Biochemist: The target is prefoldin subunit 1 from Pancrustacea, possibly a single domain of it: MSKGEPDQELKKAFMELHGKMQETNQKLRIADVQVESLKKQIVHAQLTDKEIQSLGGSTRVYESVGRMFLLTDIPMVRENLKAKVAKCNDKITTLQGNKEYLERSMQESQNNLREMIKLKQSVGAA

The starting design is a 63-residue minibinder: SSSKAERMAREGKRILRNGTPEEQEEALLAGLQAVNRAMYNGDPEAEEYSQAAREFFDEWAAR

Predicted complex (target, then binder):
């Protein structure tokens, strides 16, 4: 039996997995930065909503739009803040799902390498 | 004291000399996991971990 063919495939698999680790971990770090940014946006929106809550139910707020003032209803502002939080949470869920996919793909590649190592070990021992 | 990557490299050399085939398999995979964690965490030793894992693999595969 040839020892060279399993070793060449094993070396290729090892080098490919090492390269995949570098690429995957870069993507995971970028996703982590994006999740942290979204979490900060959520906290900010929740704090803003809490401050507005202290103003009372019928308080009217004016916004400047160019040279005009736009009346802004507090319930509508609070609803927009809730929508912002929901959108941020949806983006976090998507990012976390992509991270889980990348982690599973890495685990599968590691399992494949483990199988190839076991094959080399059994052939060498025989 | 020596770095974590240097300790991994020394342990790997010991396992290559004295380890069972099963211990050598586990050491190879543990080395890749250490590389993976170091790269994920942005560990300043990530390159040293990578070099140690490659050297272990090359020596192990040459046998």

How does it sit?

Structural biologist: All structures and binding changes here are predictions, not measurements. The binder's second helix lays Leu28, Leu29, Leu32 and Met39 along the target's helices, while Asn36 and Tyr40 hydrogen-bond to target Asn25 and Asp32. From its third helix, Phe57 and Trp60 meet target Leu10, and Asp58 forms a salt bridge with target Lys11. This design is our baseline until something outperforms it.

Biochemist: What does Leu32Pro do in the binder's second helix?

Structural biologist: It underperforms in silico. Proline keeps leucine's contacts with target Phe14 and Met21 and adds Leu17 and His18, but binder Asn36 loses its hydrogen bond. Lacking a backbone NH, proline probably distorts the helix.

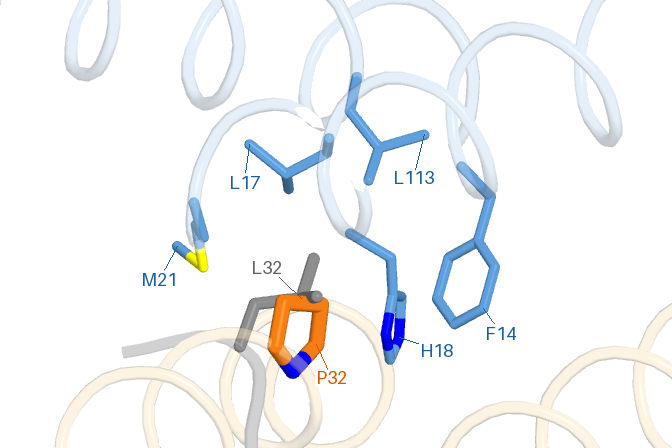
Leu32Pro near Phe14 and Met21, with the old side chain gray, the new one orange and target residues blue. Only one of the repeated predictions is pictured each time, with dashes for its possible hydrogen bonds; the text follows the consensus of the predictions, so the two can differ.

Biochemist: And Ala61Arg, near the end of the third helix?

Structural biologist: The predicted effect is negative. Alanine only grazes target Asp7 and Lys120. Arginine forms a salt bridge with Asp7 but also approaches target Lys11, where repulsion may outweigh that gain.

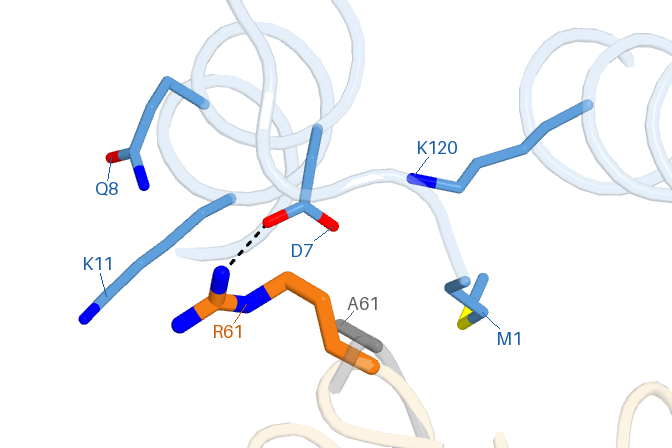
Ala61Arg with target Asp7, Lys11 and Lys120.

Biochemist: What about Ser50Pro, earlier in that helix?

Structural biologist: It is a far poorer predicted binder. Serine hydrogen-bonds to target His18, whereas the variant cannot be placed reliably on the target. Helix disruption is a plausible cause.

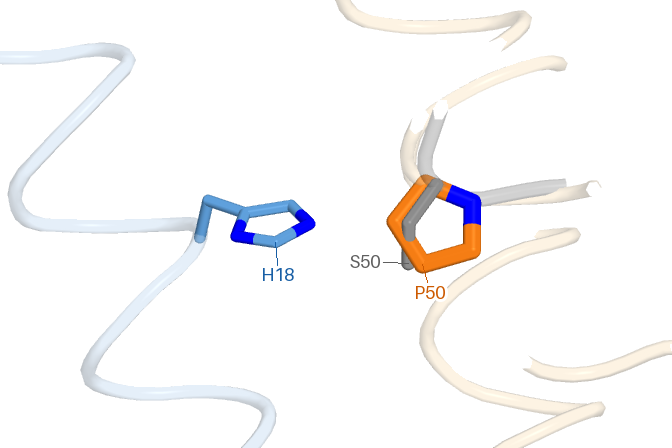
Ser50Pro, overlaid on the baseline's pose, beside target His18.

Biochemist: How does Ala61Leu fare?

Structural biologist: It outperforms the baseline in silico and replaces it. Leucine rests against target Asp7, Lys11 and Lys120, probably filling space that alanine leaves open without bringing arginine's charge.

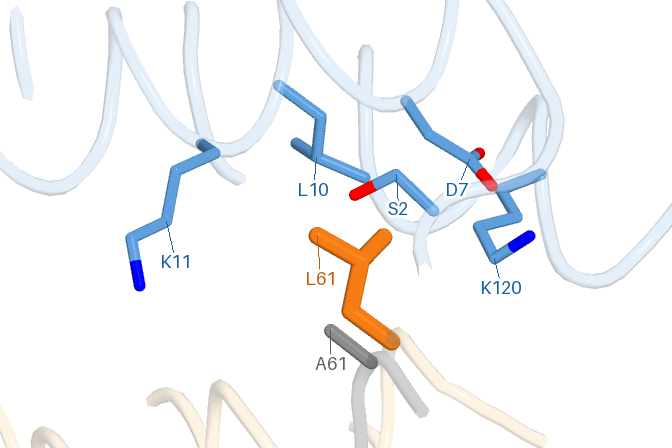
Ala61Leu among target Asp7, Lys11 and Lys120.

Biochemist: What happens with Glu25Asn in the second helix plus Ala62Leu in the third?

Structural biologist: The pair underperforms in silico. Asn25 keeps glutamate's contact with target Ile117 but trades Lys118 for a hydrogen bond to Gln121. Leu62 only brushes the target's N-terminus, and binder Asp58 loses its salt bridge. Removing an acid beside a lysine may hurt, though this trial cannot separate the edits.

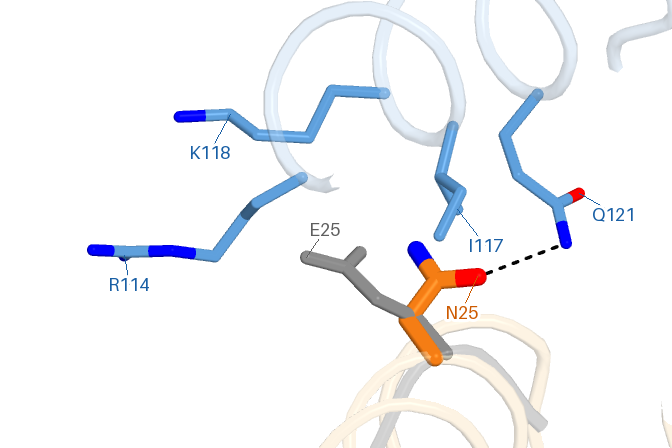
Glu25Asn with target Ile117, Lys118 and Gln121.

Biochemist: And Ala62Ser?

Structural biologist: Predicted binding is essentially unchanged, so the baseline stays. Neither alanine nor serine holds a lasting contact with the target.

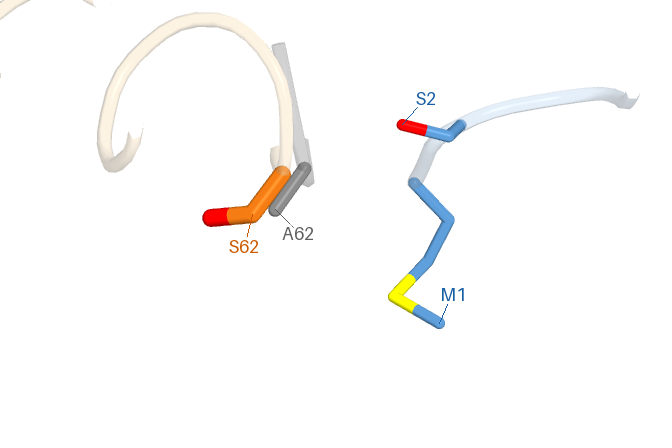
Ala62Ser with target Met1 and Ser2.

Biochemist: What about Val35Ile, in the second helix, with Leu61Met?

Structural biologist: That gives a poorer predicted binder. Ile35 presses on target His18, which valine only skims, while Met61 exchanges target Lys11 for Leu10. These contacts don't explain the decline.

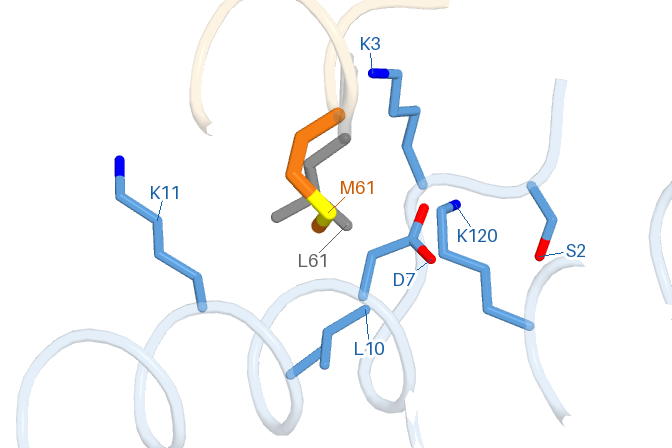
Leu61Met among target Asp7, Leu10, Lys11 and Lys120.

Biochemist: How do Leu29Thr and Leu32Phe do together in the second helix?

Structural biologist: The predicted effect is neutral, and neither is kept. Thr29 largely withdraws from target Arg114. Phe32 stays on target Met21 and trades Phe14 for Leu17 and Leu113, so gains and losses may cancel.

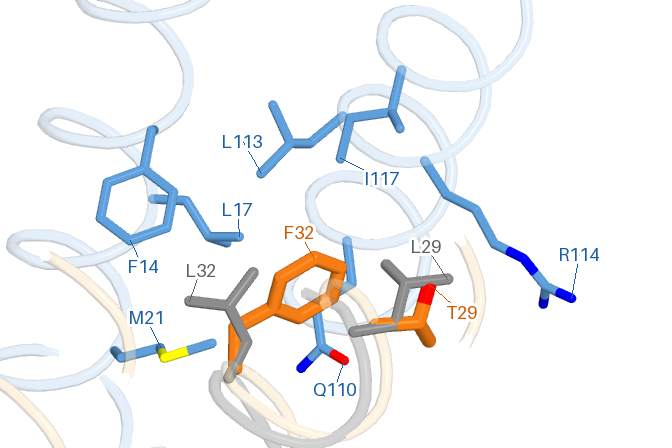
Leu32Phe and Leu29Thr with target Leu17, Met21, Leu113 and Arg114.

Biochemist: And Met39Gly, late in the second helix, with Ser50Ala?

Structural biologist: They underperform badly in silico. Glycine gives up methionine's packing against target Met21, Gln22 and Asn25, along with a backbone hydrogen bond to Arg29. Alanine loses the bond to target His18, and binder Asp58 loses its salt bridge. Contacts vanish from both helices, so neither edit can be singled out.

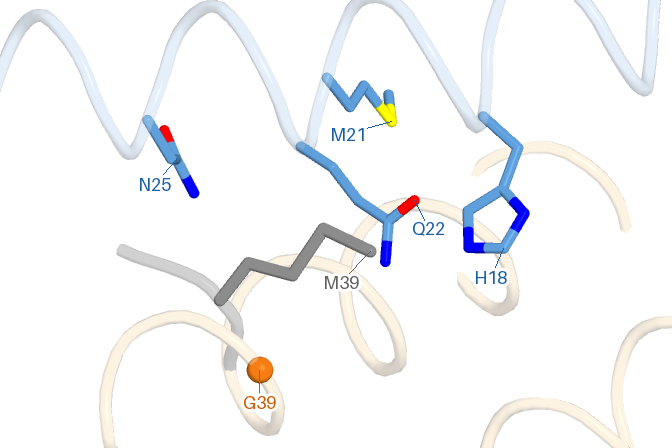
Met39Gly with target Met21, Gln22 and Asn25.

Biochemist: What does Ala62Leu do alone?

Structural biologist: It comes out level in silico and is not kept. Leucine merely grazes target Lys3, where alanine has no steady partner. That points to Glu25Asn as the likelier liability in the earlier pair.

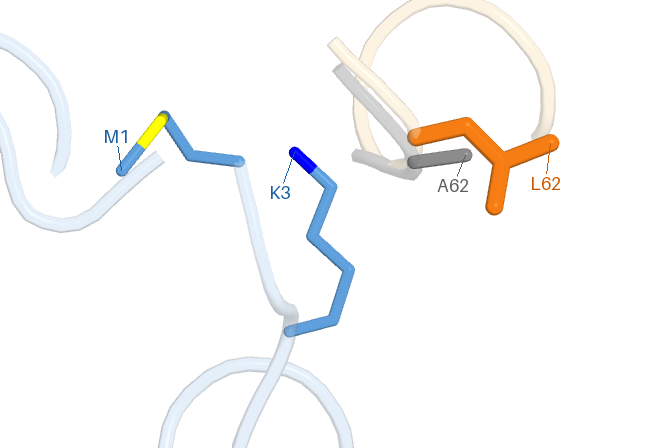
Ala62Leu with target Met1 and Lys3.

Biochemist: What about Phe57Tyr in the third helix?

Structural biologist: The predicted effect is strongly negative. Phenylalanine nestles among target Leu10, Lys11 and Phe14. Tyrosine hydrogen-bonds to the Leu10 backbone but loses Lys11. The bond probably fails to repay the cost of fitting a hydroxyl into a largely nonpolar site.

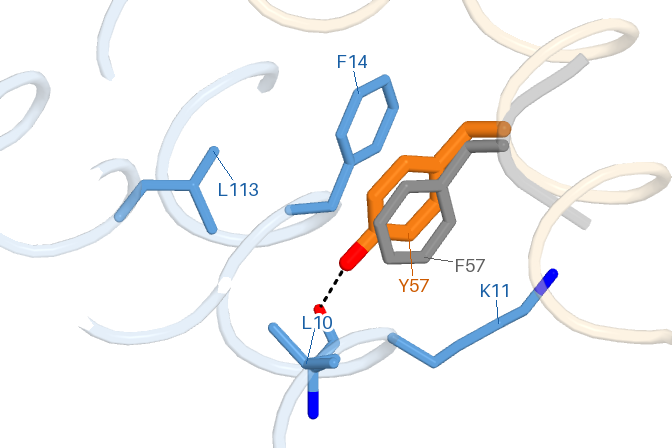
Phe57Tyr among target Leu10, Lys11 and Phe14.

Biochemist: And Leu32Val with Tyr40Arg, both in the second helix?

Structural biologist: This is a better predicted binder, and it becomes the baseline. Arg40 keeps target Leu28, adds Asn25 and replaces tyrosine's hydrogen bond to Asp32 with a salt bridge, despite nearby Lys99. Val32 keeps target Met21 and swaps Phe14 for Leu17 and Gln110. Binder Val35 also settles onto Met21, while Ser50 eases away from target His18. The charge pairing may help, but neither edit is isolated.

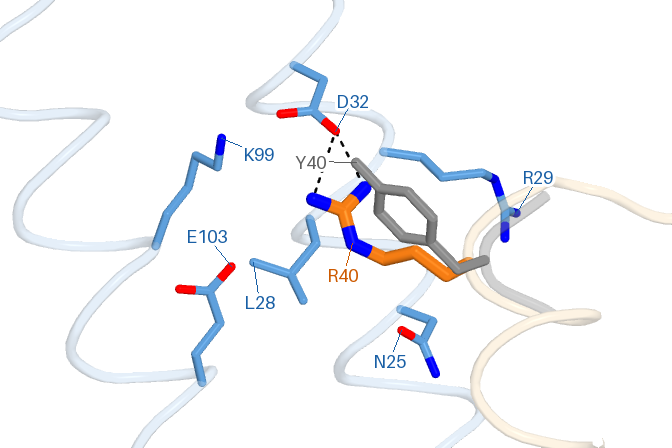
Tyr40Arg with target Asn25, Leu28, Asp32 and Lys99.

Biochemist: How do Leu29Ile and Arg40Thr compare with that?

Structural biologist: They underperform in silico. Isoleucine meets target Arg114 as leucine does. Threonine hydrogen-bonds to target Asn25 but no longer reaches Leu28 or Asp32, which seems the likelier cost.

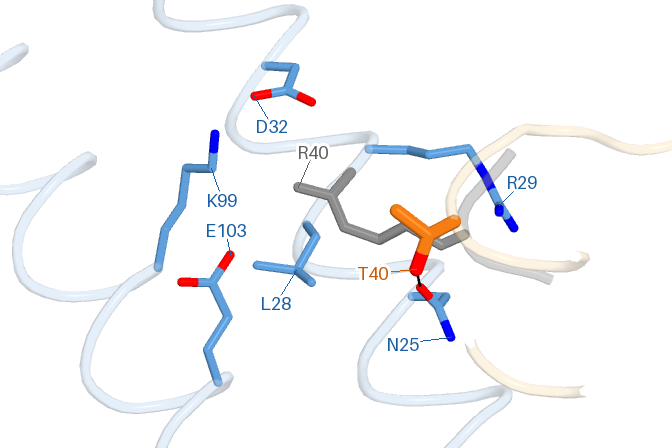
Arg40Thr with target Asn25, Leu28 and Asp32.

Biochemist: What about Ser50Gly?

Structural biologist: Predicted binding hardly moves, and serine stays. In this baseline serine only skims target His18, as does glycine, so there seems little to lose. Binder Asp58 loses its salt bridge without an evident penalty.

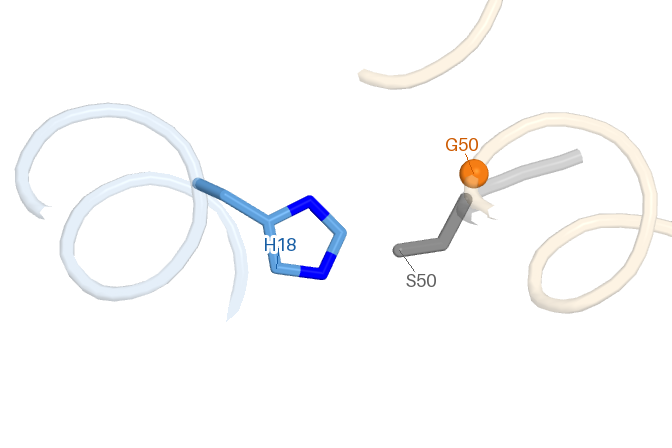
Ser50Gly beside target His18.

Biochemist: And Ala53Phe with Arg54Ala, midway along the third helix?

Structural biologist: They roughly match the baseline in silico and are not kept. Phe53 leans more fully on target Phe14, which position 54 touches as either arginine or alanine. Perhaps offsetting that, binder Glu25 loses a salt bridge to target Arg114, and Val32 leaves target Met21.

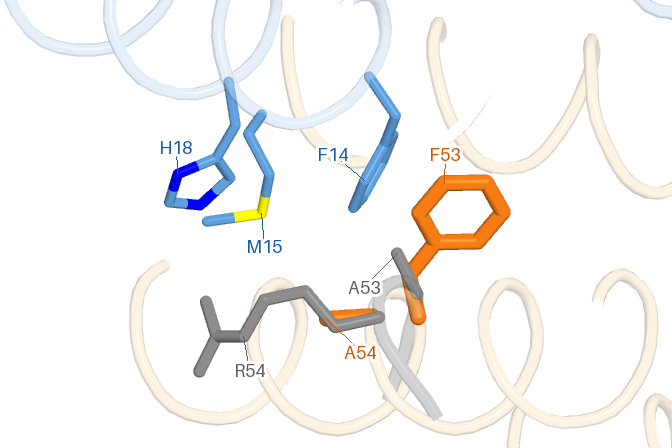
Arg54Ala and Ala53Phe with target Phe14, Met15 and His18.

Biochemist: What do Asn36Ser and Arg40Lys do in the second helix?

Structural biologist: They make a much poorer predicted binder. Ser36 still touches target Met21, but its hydrogen bond to Asn25 now involves backbone. Lys40 keeps the positive charge yet loses the salt bridge to target Asp32 and the packing against Leu28. Charge alone apparently doesn't secure that pairing, though either edit could drive the decline.

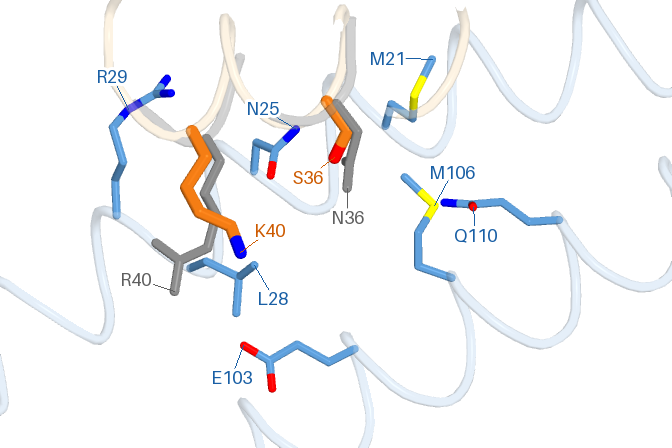
Arg40Lys and Asn36Ser with target Met21, Asn25 and Leu28.

Biochemist: And Asn36Thr with Arg54Phe?

Structural biologist: The predicted effect is sharply negative. Thr36 loses the hydrogen bond to target Asn25 and most contact with Met21, and binder Arg40 slips off Asn25 too. Phe54 extends from target Phe14 to Met15 and His18. Both trials replacing Asn36 fare badly, suggesting that its amide matters, though each includes another edit.

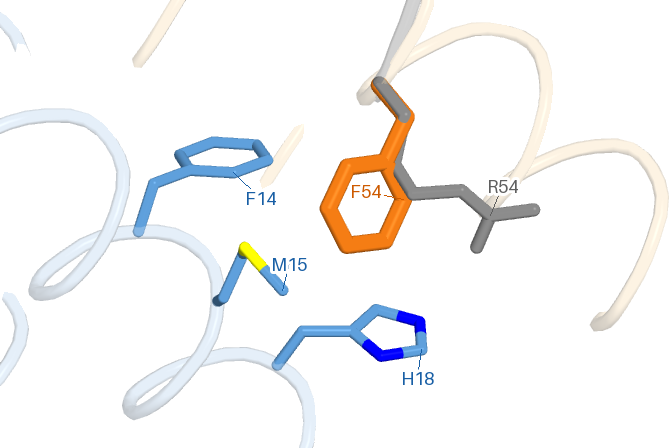
Arg54Phe with target Phe14, Met15 and His18.

Biochemist: What about Leu29Met with Met39Leu?

Structural biologist: The pair outperforms in silico and becomes the baseline. Met29 keeps target Arg114 and reaches Gln110 and Leu113. Leu39 preserves the packing against target Met21, Gln22 and Asn25, without the backbone bond to Arg29. The longer, flexible chain at 29 may supply the gain, but leucine could contribute too.

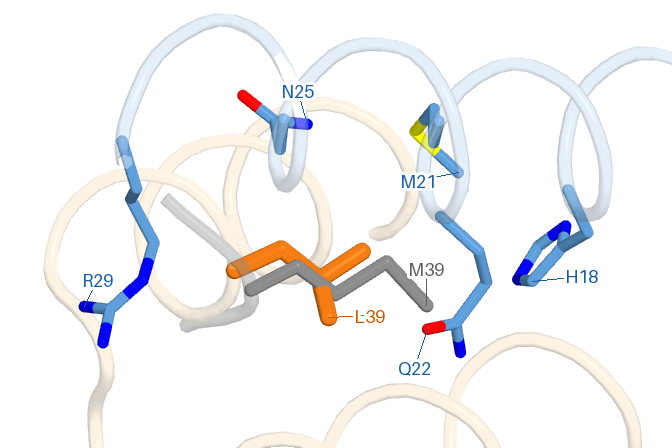
Met39Leu with target Met21, Gln22, Asn25 and Arg29.

Biochemist: And Met29Leu with Trp60Val in the third helix?

Structural biologist: That underperforms by a wide margin in silico. Leu29, in the second helix, retreats to target Arg114 alone. Valine loses tryptophan's hold on target Leu10, Ile117, Lys120 and Gln121. Losing a broad ring that spans both target helices is probably the larger cost.

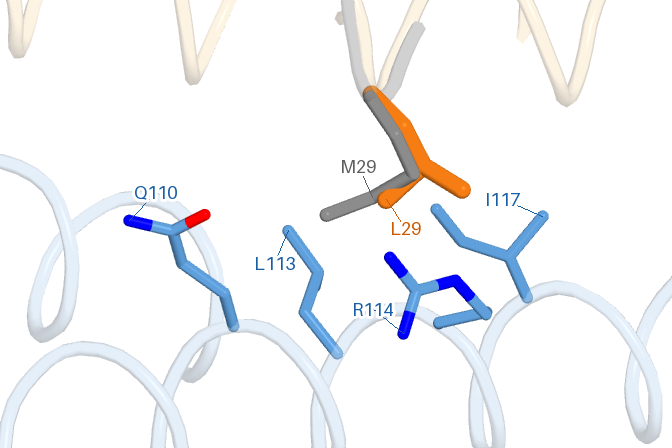
Met29Leu with target Gln110, Leu113 and Arg114.

Biochemist: Which design is best overall?

Structural biologist: The one carrying Leu29Met, Leu32Val, Met39Leu, Tyr40Arg and Ala61Leu: SSSKAERMAREGKRILRNGTPEEQEEALMAGVQAVNRALRNGDPEAEEYSQAAREFFDEWLAR

It is a far better predicted binder than the starting design, with a confidently modelled interface.

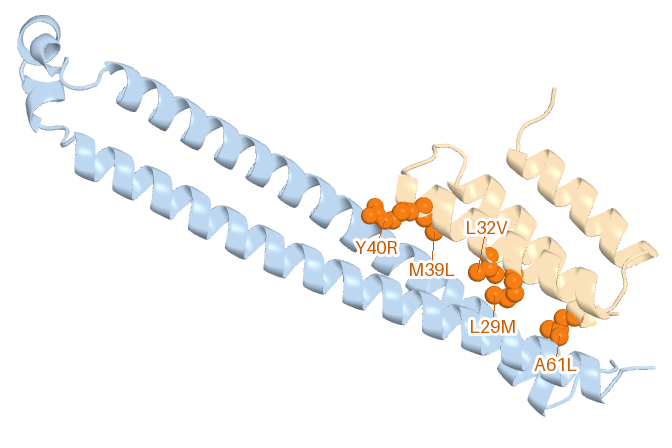
The final complex, with the target pale blue, the binder pale orange and side chains that differ from the start as orange spheres.

Biochemist: So what does this target want from a binder?

Structural biologist: The predictions favor nonpolar packing along both binder helices, supported by specific polar contacts. On the third helix, that means phenylalanine at 57 against target Leu10 and Phe14, tryptophan at 60 bridging to target Ile117, and leucine at 61 beside target Asp7 and Lys120.

On the second helix, they favor Leu28 and Met29 along the target's Gln110 to Ile117 stretch, with aliphatic Val32, Val35 and Leu39 around target Met21. Binder Glu25, Asn36 and Arg40 pair with target Arg114, Asn25 and Asp32, respectively. These preferences rest mostly on contacts and paired edits, so they are less certain individually.

The predictions disfavor proline at 32 or 50, a hydroxyl on the ring at 57 and arginine at 61, and probably also small side chains at 39 or 60 and replacements for Asn36. Position 62 tolerates the edits tried, but gains nothing from them.